The target is a MerR family DNA-binding transcriptional regulator from Pseudomonadota.

Target sequence: MTAARTGGRDGGRDGGRDGEEETYSIAELAREFDITTRAIRFYEDEGLLAPRRRGQTRIYAPRDRTRLKLILRGKRLGFSLQEIAEMVTMYDATPGETGQLELFLKRIAERRATLEQQREDIKVTLAELEAAEAAAKRRLRELRGAR

Starting minibinder sequence: MAEDLRRIQRVVERLARILERLMRGEISPDEADAETRRATRESAELESRADRAAAAGGLTGRERGEISLIRAPGRAATAIMFQIDQFVLRYQNR

The two are predicted to dock like this:
């Protein structure tokens, strides 16, 4: 894997635009997700992100960006930080492998079922909104036509 | 507001199709990530507008009800994006 994109950093990178590996700065991630760099550092302190370091500079890989997305979406969905940590860090583990993978699959199935139920509930709500909109439009036409 | 509701509904539908194709192996994790970027930005924008409206205060009961109608499909979009990202993370860890 070629080295990350440079901002006055390592000497081992390809340089330029090679497309084989991309890296992100903390500022770029904060801007992309509209959060503070303090929040990103907080997630690192909690063990949810593990960027590489080059001196004082944090270097974020594509997997770090994906972990950050999972953290933010998990919070939106009401998961605790501990639940998010289990889901994000499970992929880093060197297993003990059959039992750990089986437990992982079980927990994913449980959480997926919960999320699918939420999705179905929302589909019902959207259908209700569409029906209410249609009824309101029909009533409005009736009132305009009556006058 | 009716426009925002239609927009977020379309986001949910698009994301559901991406997840289905990903799970059937019809697109790669990298392709799924690329395809969700616009939907992700649009969902975030619509959620942000709802959040700002709720925080502003001075809303009528109708206006608060309208904001609530956008939040439910916003959560559905987030749930689907979460599932897509879990799949992508598994790929990136290999």
């Amino acid at each position: 894997m070629t080295a990350a994109r440079t901002g006055g950093r390592d000497g081992g990178r390809d340089g330029g635009r090679d497309g084989e590996e991309e890296t992100y700065s903390i500022a770029e991630l904060a801007r992309e997700f509209d959060i503070t760099t303090r929040a990103i550092r907080f997630y690192e302190d909690e063990g949810l992100l593990a960027p590489r370091r080059r001196g004082q500079t944090r270097i974020y890989a594509p997997r770090d960006r994906t972990r950050l997305k999972l953290i933010l979406r998990g919070k939106r969905l009401g998961f605790s930080l501990q639940e998010i940590a289990e889901m994000v860090t499970m992929y880093d583990a060197t297993p003990g492998e059959t039992g750990q993978l089986e437990l992982f699959l079980k927990r994913i199935a449980e959480r997926r079922a919960t999320l699918e139920q939420q999705r179905e509930d929302i589909k019902v709500t959207l259908a209700e909104l569409e029906a209410a909109e249609a009824a309101a439009k029909r009533r409005l036409r009736e009132l305009r036509g009556a006058r | 507001m009716a426009e925002d509701l239609r927009r977020i509904q379309r986001v949910v539908e698009r994301l559901a199709r991406i997840l289905e194709r990903l799970m059937r192996g019809e697109i790669s994790p990298d392709e799924a990530d690329a395809e969700t970027r616009r939907a992700t930005r649009e969902s975030a924008e619509l959620e942000s507008r709802a959040d700002r409206a709720a925080a502003a205060g001075g809303l009528t009961g109708r206006e608060r009800g309208e904001i609530s109608l956008i939040r439910a499909p916003g959560r559905a979009a987030t749930a689907i994006m979460f599932q897509i990202d879990q799949f992508v993370l598994r790929y990136q860890n290999r």

Every structure and binding outcome here is a computed prediction, and none has been measured.

Could methionine 23 to arginine, with phenylalanine 87 to leucine, boost the binder's predicted affinity? Neither original residue has a steady contact with the target.

Result: Yes, binding likely improves. The new side chains also lack steady contacts, although binder Asn93 gains a hydrogen bond to the backbone of target Tyr91. The benefit may be indirect. This mutant becomes the template, the design on which further replacements are made.

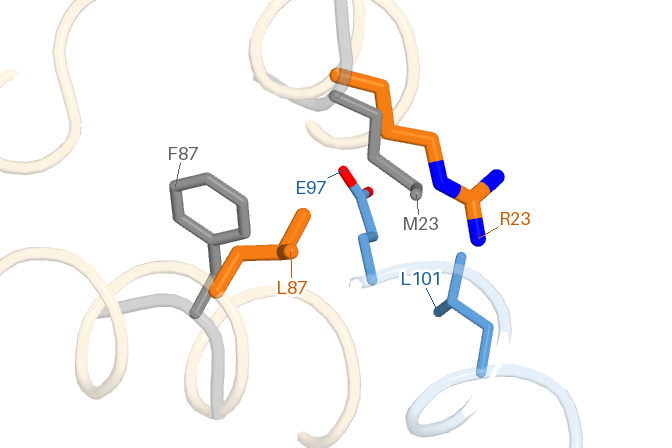
Methionine 23 to arginine and phenylalanine 87 to leucine, with old side chains gray, new ones orange, and target Glu97 and Leu101 blue. Only one of the repeated predictions is pictured each time, with dashes for its possible hydrogen bonds; the text counts only contacts that most of the models share.

Binder Asp33 forms salt bridges with target Arg65 and Lys69, while binder Leu89 rests against target Arg63, Thr66, Arg67, Leu70 and Tyr91. With aspartate 33 to tyrosine and leucine 89 to aspartate, is predicted binding tightened or loosened?

Result: Greatly loosened, by the look of it, and no reliable pose emerges. Removing a charge partner and putting a charge in a packed site could both hurt.

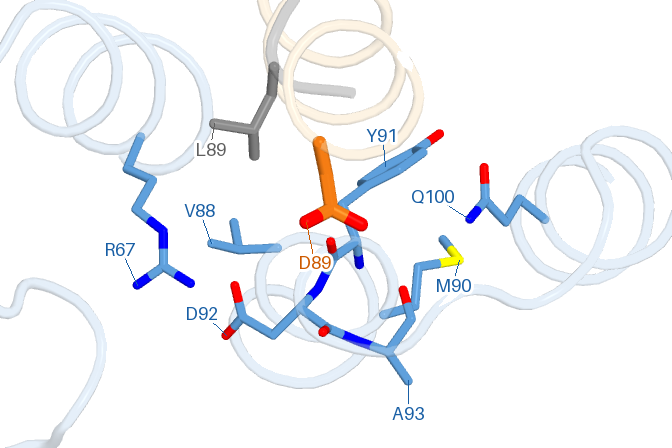
Leucine 89 to aspartate, overlaid on the template's pose, with target Arg67, Val88 and Tyr91.

Binder Pro73 has no steady contact, and Arg75 only grazes target Leu77 and Leu115. After proline 73 to lysine and arginine 75 to valine, would you classify predicted binding as increased, decreased or unchanged?

Result: Increased, and both replacements join the template. Lys73 has no steady partner and Val75 only brushes the target, so contacts explain little. Removing proline may steady the binder's third helix, and removing arginine may ease repulsion from a positively charged surface.

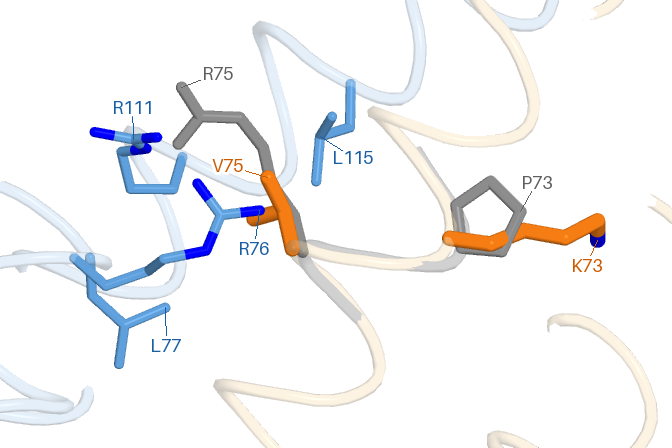
Proline 73 to lysine and arginine 75 to valine, with target Arg76, Leu77, Arg111 and Leu115.

Binder Ser68 skims target Ile122, while binder Phe82 nestles among target Leu70, Arg73, Gly74, Leu77, Met87 and Phe104. True or false: with serine 68 to glutamine and phenylalanine 82 to methionine, the mutant is predicted to bind less tightly than the template?

Result: True, modelled binding weakens. Gln68 reaches target Gln118, but Met82 keeps only target Leu70, Arg73 and Met87. A flexible chain probably fills this pocket less fully than a ring.

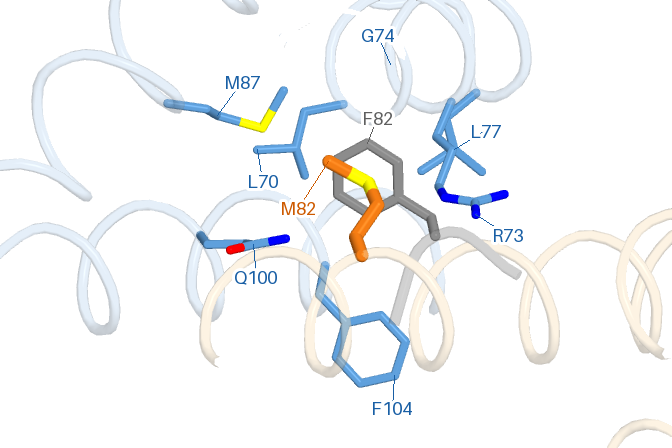
Phenylalanine 82 to methionine, with target Leu70, Leu77, Met87 and Phe104.

Binder Thr78 lies against target Arg73, Arg76 and Leu77, and binder Leu89 occupies the patch around target Leu70. If you tried threonine 78 to alanine and leucine 89 to glutamate, what would you anticipate?

Result: A steep decline in predicted binding, with no trustworthy pose. A carboxylate at position 89 is again suspect, though alanine may also give up useful packing.

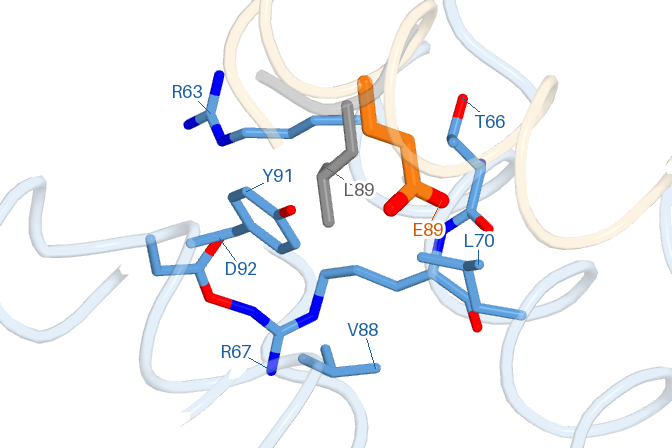
Leucine 89 to glutamate, overlaid on the template's pose, with target Thr66, Arg67 and Leu70.

Binder Thr78 and Phe82 both touch target Arg73 and Leu77. Could threonine 78 to glutamine and phenylalanine 82 to tyrosine boost predicted affinity?

Result: No, binding likely falls sharply, and the binder cannot be placed with confidence. The pocket may not accept a hydroxyl, or glutamine may crowd its edge.

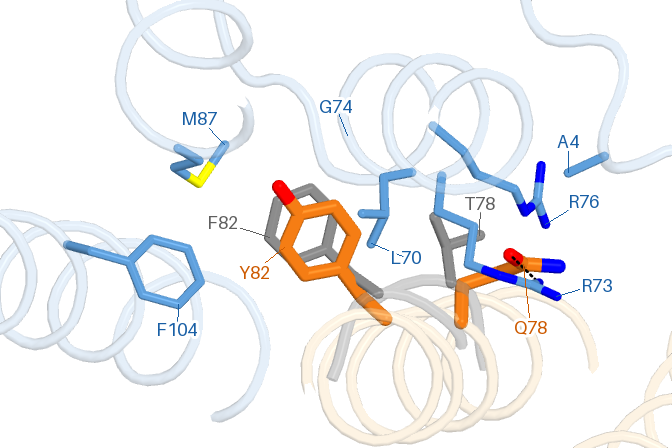
Threonine 78 to glutamine and phenylalanine 82 to tyrosine, with target Arg73, Gly74 and Arg76.

Arg37, on the binder's second helix, pairs with target Glu32 but sits near the like charge of target Arg65. With arginine 37 to aspartate, is modelled binding tightened or loosened?

Result: Tightened, it appears, and Asp37 enters the template. It forms salt bridges with target Arg65 and Lys69, which seemingly outweigh its closeness to Glu32. The pose shifts, binder Thr36 gains a hydrogen bond to target Lys69, and binder Ala79 meets target Leu77.

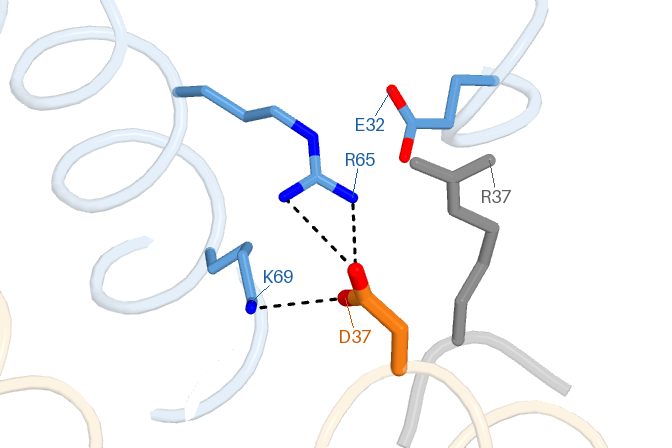
Arginine 37 to aspartate, with target Glu32, Arg65 and Lys69.

Binder Gln86 touches target Leu70, and binder Arg90 forms a salt bridge with target Glu97. Do glutamine 86 to leucine and arginine 90 to valine leave predicted binding increased, decreased or unchanged?

Result: Increased, and both are carried forward. In a shifted pose, Leu86 contacts target Leu70, Met87 and Gln100, Val90 meets target Tyr91, and binder Leu89 gains target Val88. The broader nonpolar contact probably more than repays the lost salt bridge.

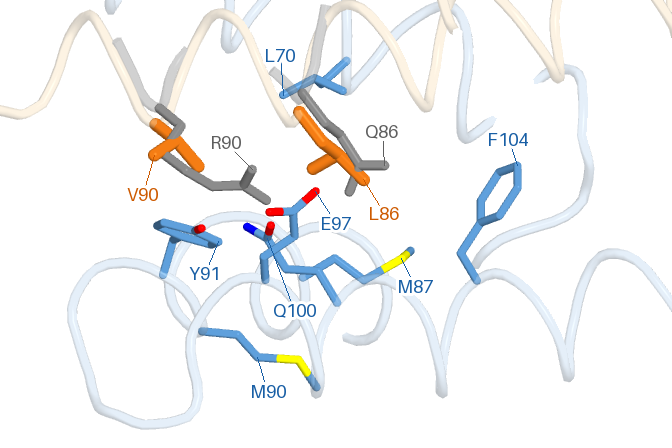
Glutamine 86 to leucine and arginine 90 to valine, with target Leu70, Met87, Tyr91 and Glu97.

Binder Thr36 hydrogen bonds to target Lys69, and binder Arg71 grazes target Arg76. True or false: threonine 36 to tryptophan with arginine 71 to glutamate weakens predicted binding?

Result: True, and by a lot. Trp36 leans on target Lys69 and Arg73 without the hydrogen bond, and binder Asp85 loses its salt bridge to that lysine. Glu71 stays peripheral, so the bulky ring seems the likelier cause.

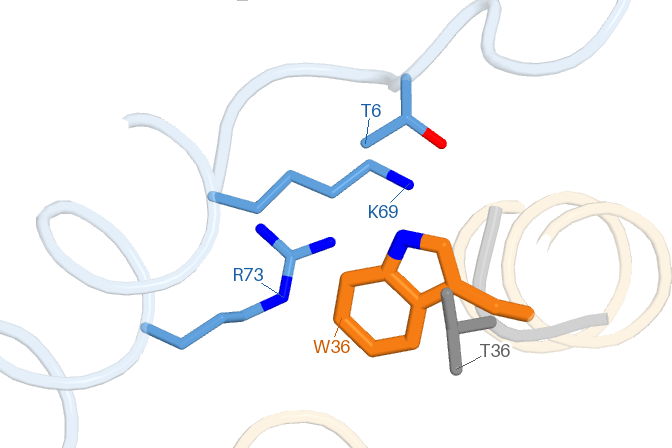
Threonine 36 to tryptophan, with target Lys69 and Arg73.

Binder Phe82 sits in the pocket lined by target Leu70, Leu77, Met87 and Phe104. What would you anticipate from phenylalanine 82 to tryptophan alone?

Result: A decline in predicted binding. Trp82 touches the same residues, but the pose shifts. Binder Thr36 and Thr40 lose their hydrogen bonds to target Lys69 and Arg73, and binder Leu86 trades target Met87 for Tyr91. The larger ring seems to fit only by displacing other contacts.

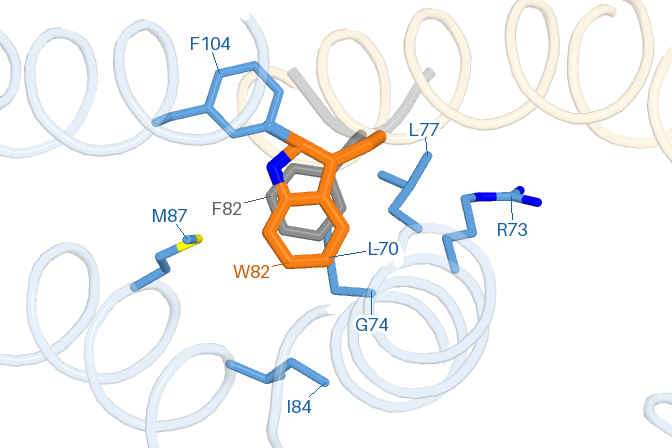
Phenylalanine 82 to tryptophan, with target Leu70, Leu77, Met87 and Phe104.

Binder Asp85 lies against target Lys69 and Leu70 and forms salt bridges with target Lys69 and Arg73. Could aspartate 85 to tyrosine boost predicted affinity?

Result: No, it likely reduces binding. Tyr85 keeps the packing but loses the salt bridges. The hydrogen bonds from binder Thr36 and Thr40 also go, as does the contact of binder Leu86 with target Met87. Negative charge appears to matter here.

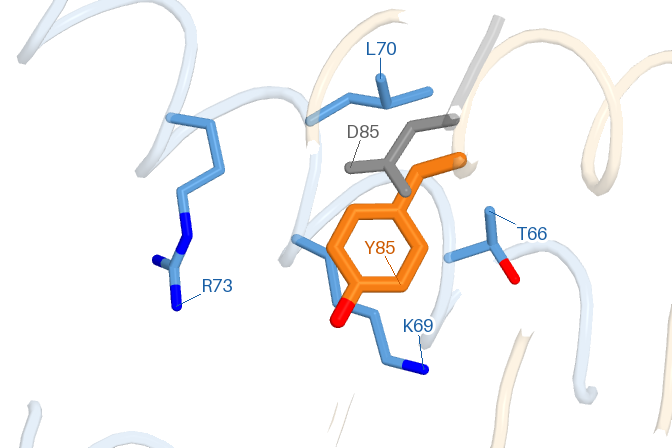
Aspartate 85 to tyrosine, with target Lys69, Leu70 and Arg73.

In the present template, Asp33 still pairs with target Arg65 and Lys69, and Leu89 touches target Arg63, Thr66, Arg67, Leu70 and Val88. With aspartate 33 to tyrosine and leucine 89 to aspartate in this setting, is predicted binding tightened or loosened?

Result: Much loosened, by the look of it. Tyr33 hydrogen bonds to target Arg65 and touches Thr66, but cannot form salt bridges. Asp89 gains one with target Arg67, yet its packing shrinks to that residue and Leu70. The new charge pair apparently cannot cover the combined losses.

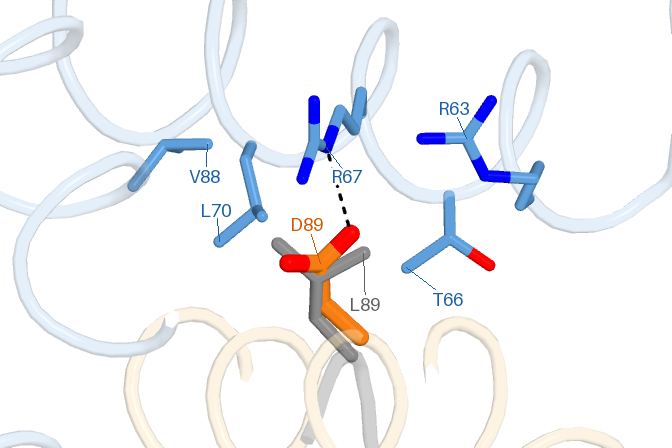
Leucine 89 to aspartate, with target Arg63, Thr66, Arg67, Leu70 and Val88.

Binder Leu86 and Leu89 share target Leu70 and reach target Met87 and Val88, respectively. How would you classify predicted binding after leucine 86 to phenylalanine and leucine 89 to isoleucine: increased, decreased or unchanged?

Result: Greatly decreased. Phe86 lies against target Tyr91, Glu97 and Gln100, leaving Leu70 and Met87, while Ile89 exchanges target Arg63 and Val88 for Tyr91. Target Lys69 loses its polar links to binder Thr36 and Asp85. Both replacements are hydrophobic, which suggests that shape matters too.

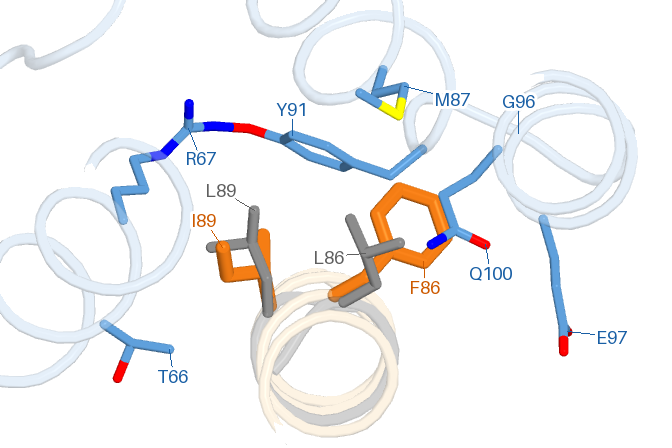
Leucine 86 to phenylalanine and leucine 89 to isoleucine, with target Arg67, Met87, Tyr91 and Gln100.

Binder Met81 rests on target Arg73, and binder Gln83 on target Phe104. True or false: methionine 81 to glutamine with glutamine 83 to phenylalanine is expected to bind less tightly than the template?

Result: True, computed binding is weaker. Gln81 adds a hydrogen bond to target Arg73, but Phe83 finds no steady partner and binder Thr36 loses its hydrogen bond. These losses may outweigh the gain.

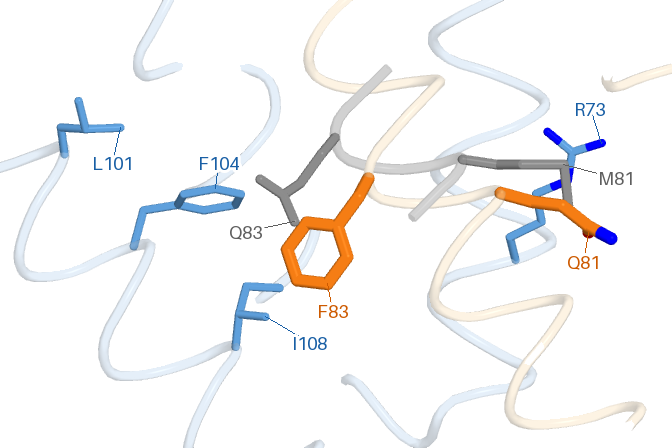
Methionine 81 to glutamine and glutamine 83 to phenylalanine, with target Arg73 and Phe104.

The ring of binder Phe82 spans the pocket between target Leu70 and Leu77. If you tried phenylalanine 82 to asparagine, what would you expect?

Result: A large decline in predicted binding. Asn82 retains only target Leu77 and Phe104, and neighboring contacts rearrange. A small polar amide is probably a poor filling for this largely nonpolar pocket.

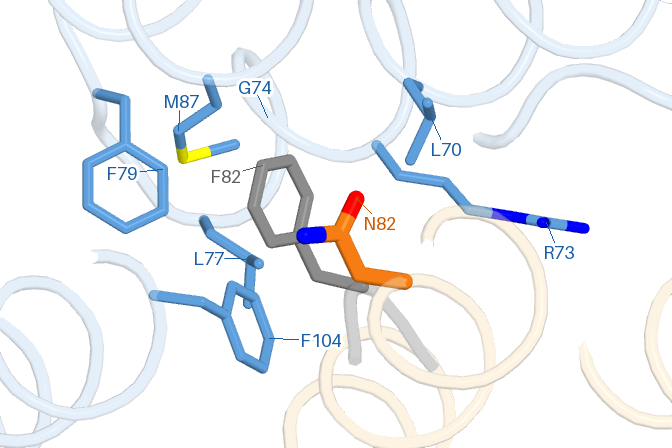
Phenylalanine 82 to asparagine, with target Leu70, Leu77, Met87 and Phe104.

Binder Gln92 touches target Pro62 and Arg63 and hydrogen bonds to target Thr66. Could glutamine 92 to phenylalanine raise predicted affinity?

Result: No, binding likely drops a great deal. Phe92 touches the same residues but cannot make that hydrogen bond, and binder Thr36 loses its own to target Lys69. This end of the helix seems to need a polar partner for target Thr66.

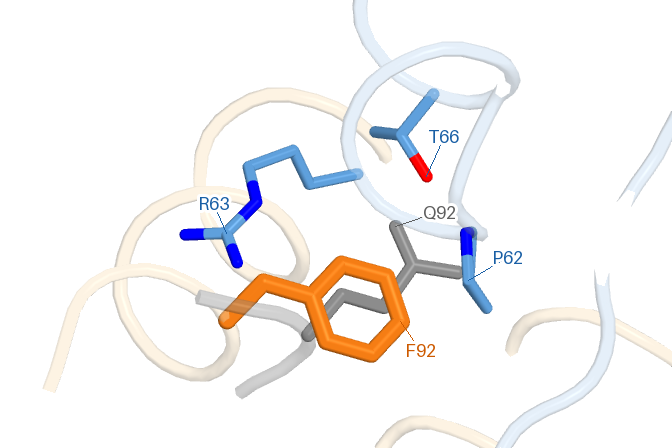
Glutamine 92 to phenylalanine, with target Pro62, Arg63 and Thr66.

Binder Met81 lies along target Arg73, while binder Asn93 now only brushes target Arg63 and Asp92. With methionine 81 to phenylalanine and asparagine 93 to glutamine, is modelled binding tightened or loosened?

Result: Loosened, it seems. Phe81 keeps target Arg73, Gln93 hydrogen bonds to target Arg67, and binder Val75 meets target Leu115. Binder Thr36 loses its hydrogen bond, but the contacts do not clearly explain the decline.

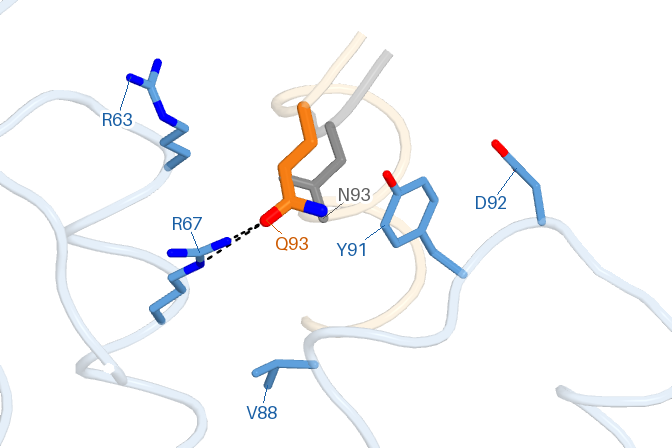
Asparagine 93 to glutamine, with target Arg63, Arg67 and Asp92.

Binder Thr78 contacts target Arg73, Arg76 and Leu77, and binder Val88 skims target Thr66. After threonine 78 to leucine and valine 88 to serine, is predicted binding increased, decreased or unchanged?

Result: Sharply decreased. Both positions keep their partners and binder Ala72 gains target Leu115, but binder Thr36 loses its bond to target Lys69 and binder Asp37 its salt bridge to target Arg65. A bulkier leucine, or a serine less suited to a helix, may disturb how the helices sit.

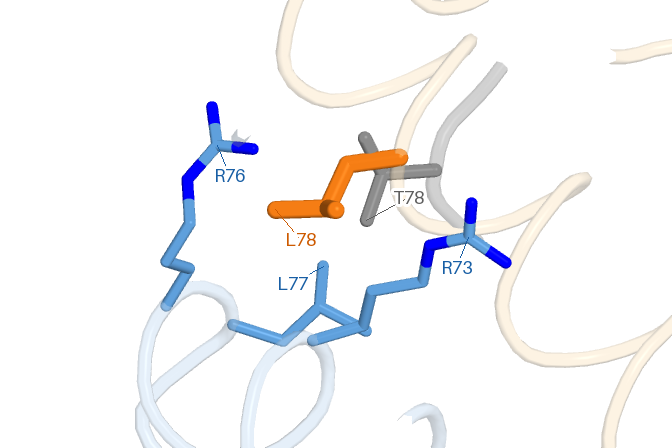
Threonine 78 to leucine, with target Arg73, Arg76 and Leu77.

The best design of the series is therefore the template carrying Arg23, Asp37, Lys73, Val75, Leu86, Leu87 and Val90. It is predicted to bind far better than the start, with a confidently modelled interface.

Final sequence: MAEDLRRIQRVVERLARILERLRRGEISPDEADAETDRATRESAELESRADRAAAAGGLTGRERGEISLIRAKGVAATAIMFQIDLLVLVYQNR

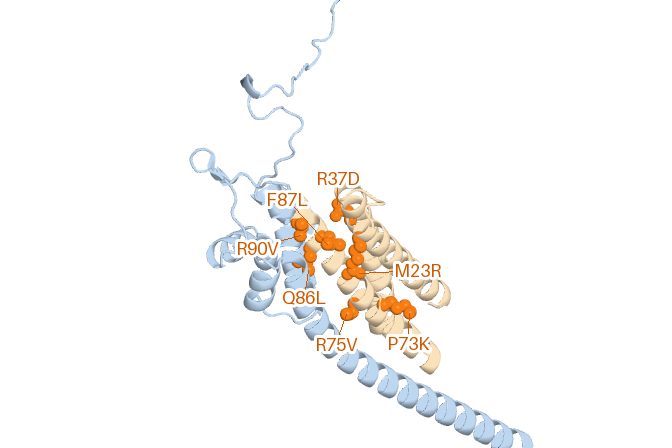
The final complex, with the target pale blue, the binder pale orange, and side chains that differ from the start as orange spheres.

What, then, does this target want? The predictions favor a closely fitted nonpolar face on the binder's third helix: Phe82 in the pocket formed by target Leu70, Leu77, Met87 and Phe104, followed by Leu86, Leu89 and Val90. At position 82, both the larger tryptophan and the small polar asparagine fare worse. Every mutant that alters binder Thr78 or Leu89 also fares badly, though each carries a second replacement.

Beside that face, the predictions favor acidic and polar partners for the target's basic residues. Binder Asp33 and Asp37 pair with target Arg65 and Lys69, binder Asp85 with target Lys69 and Arg73, and binder Glu47 with target Arg76, while binder Thr36, Thr40 and Gln92 supply hydrogen bonds. The models argue against trading such polar contacts for aromatic bulk, and against placing an acid at position 89, even with a target arginine within reach.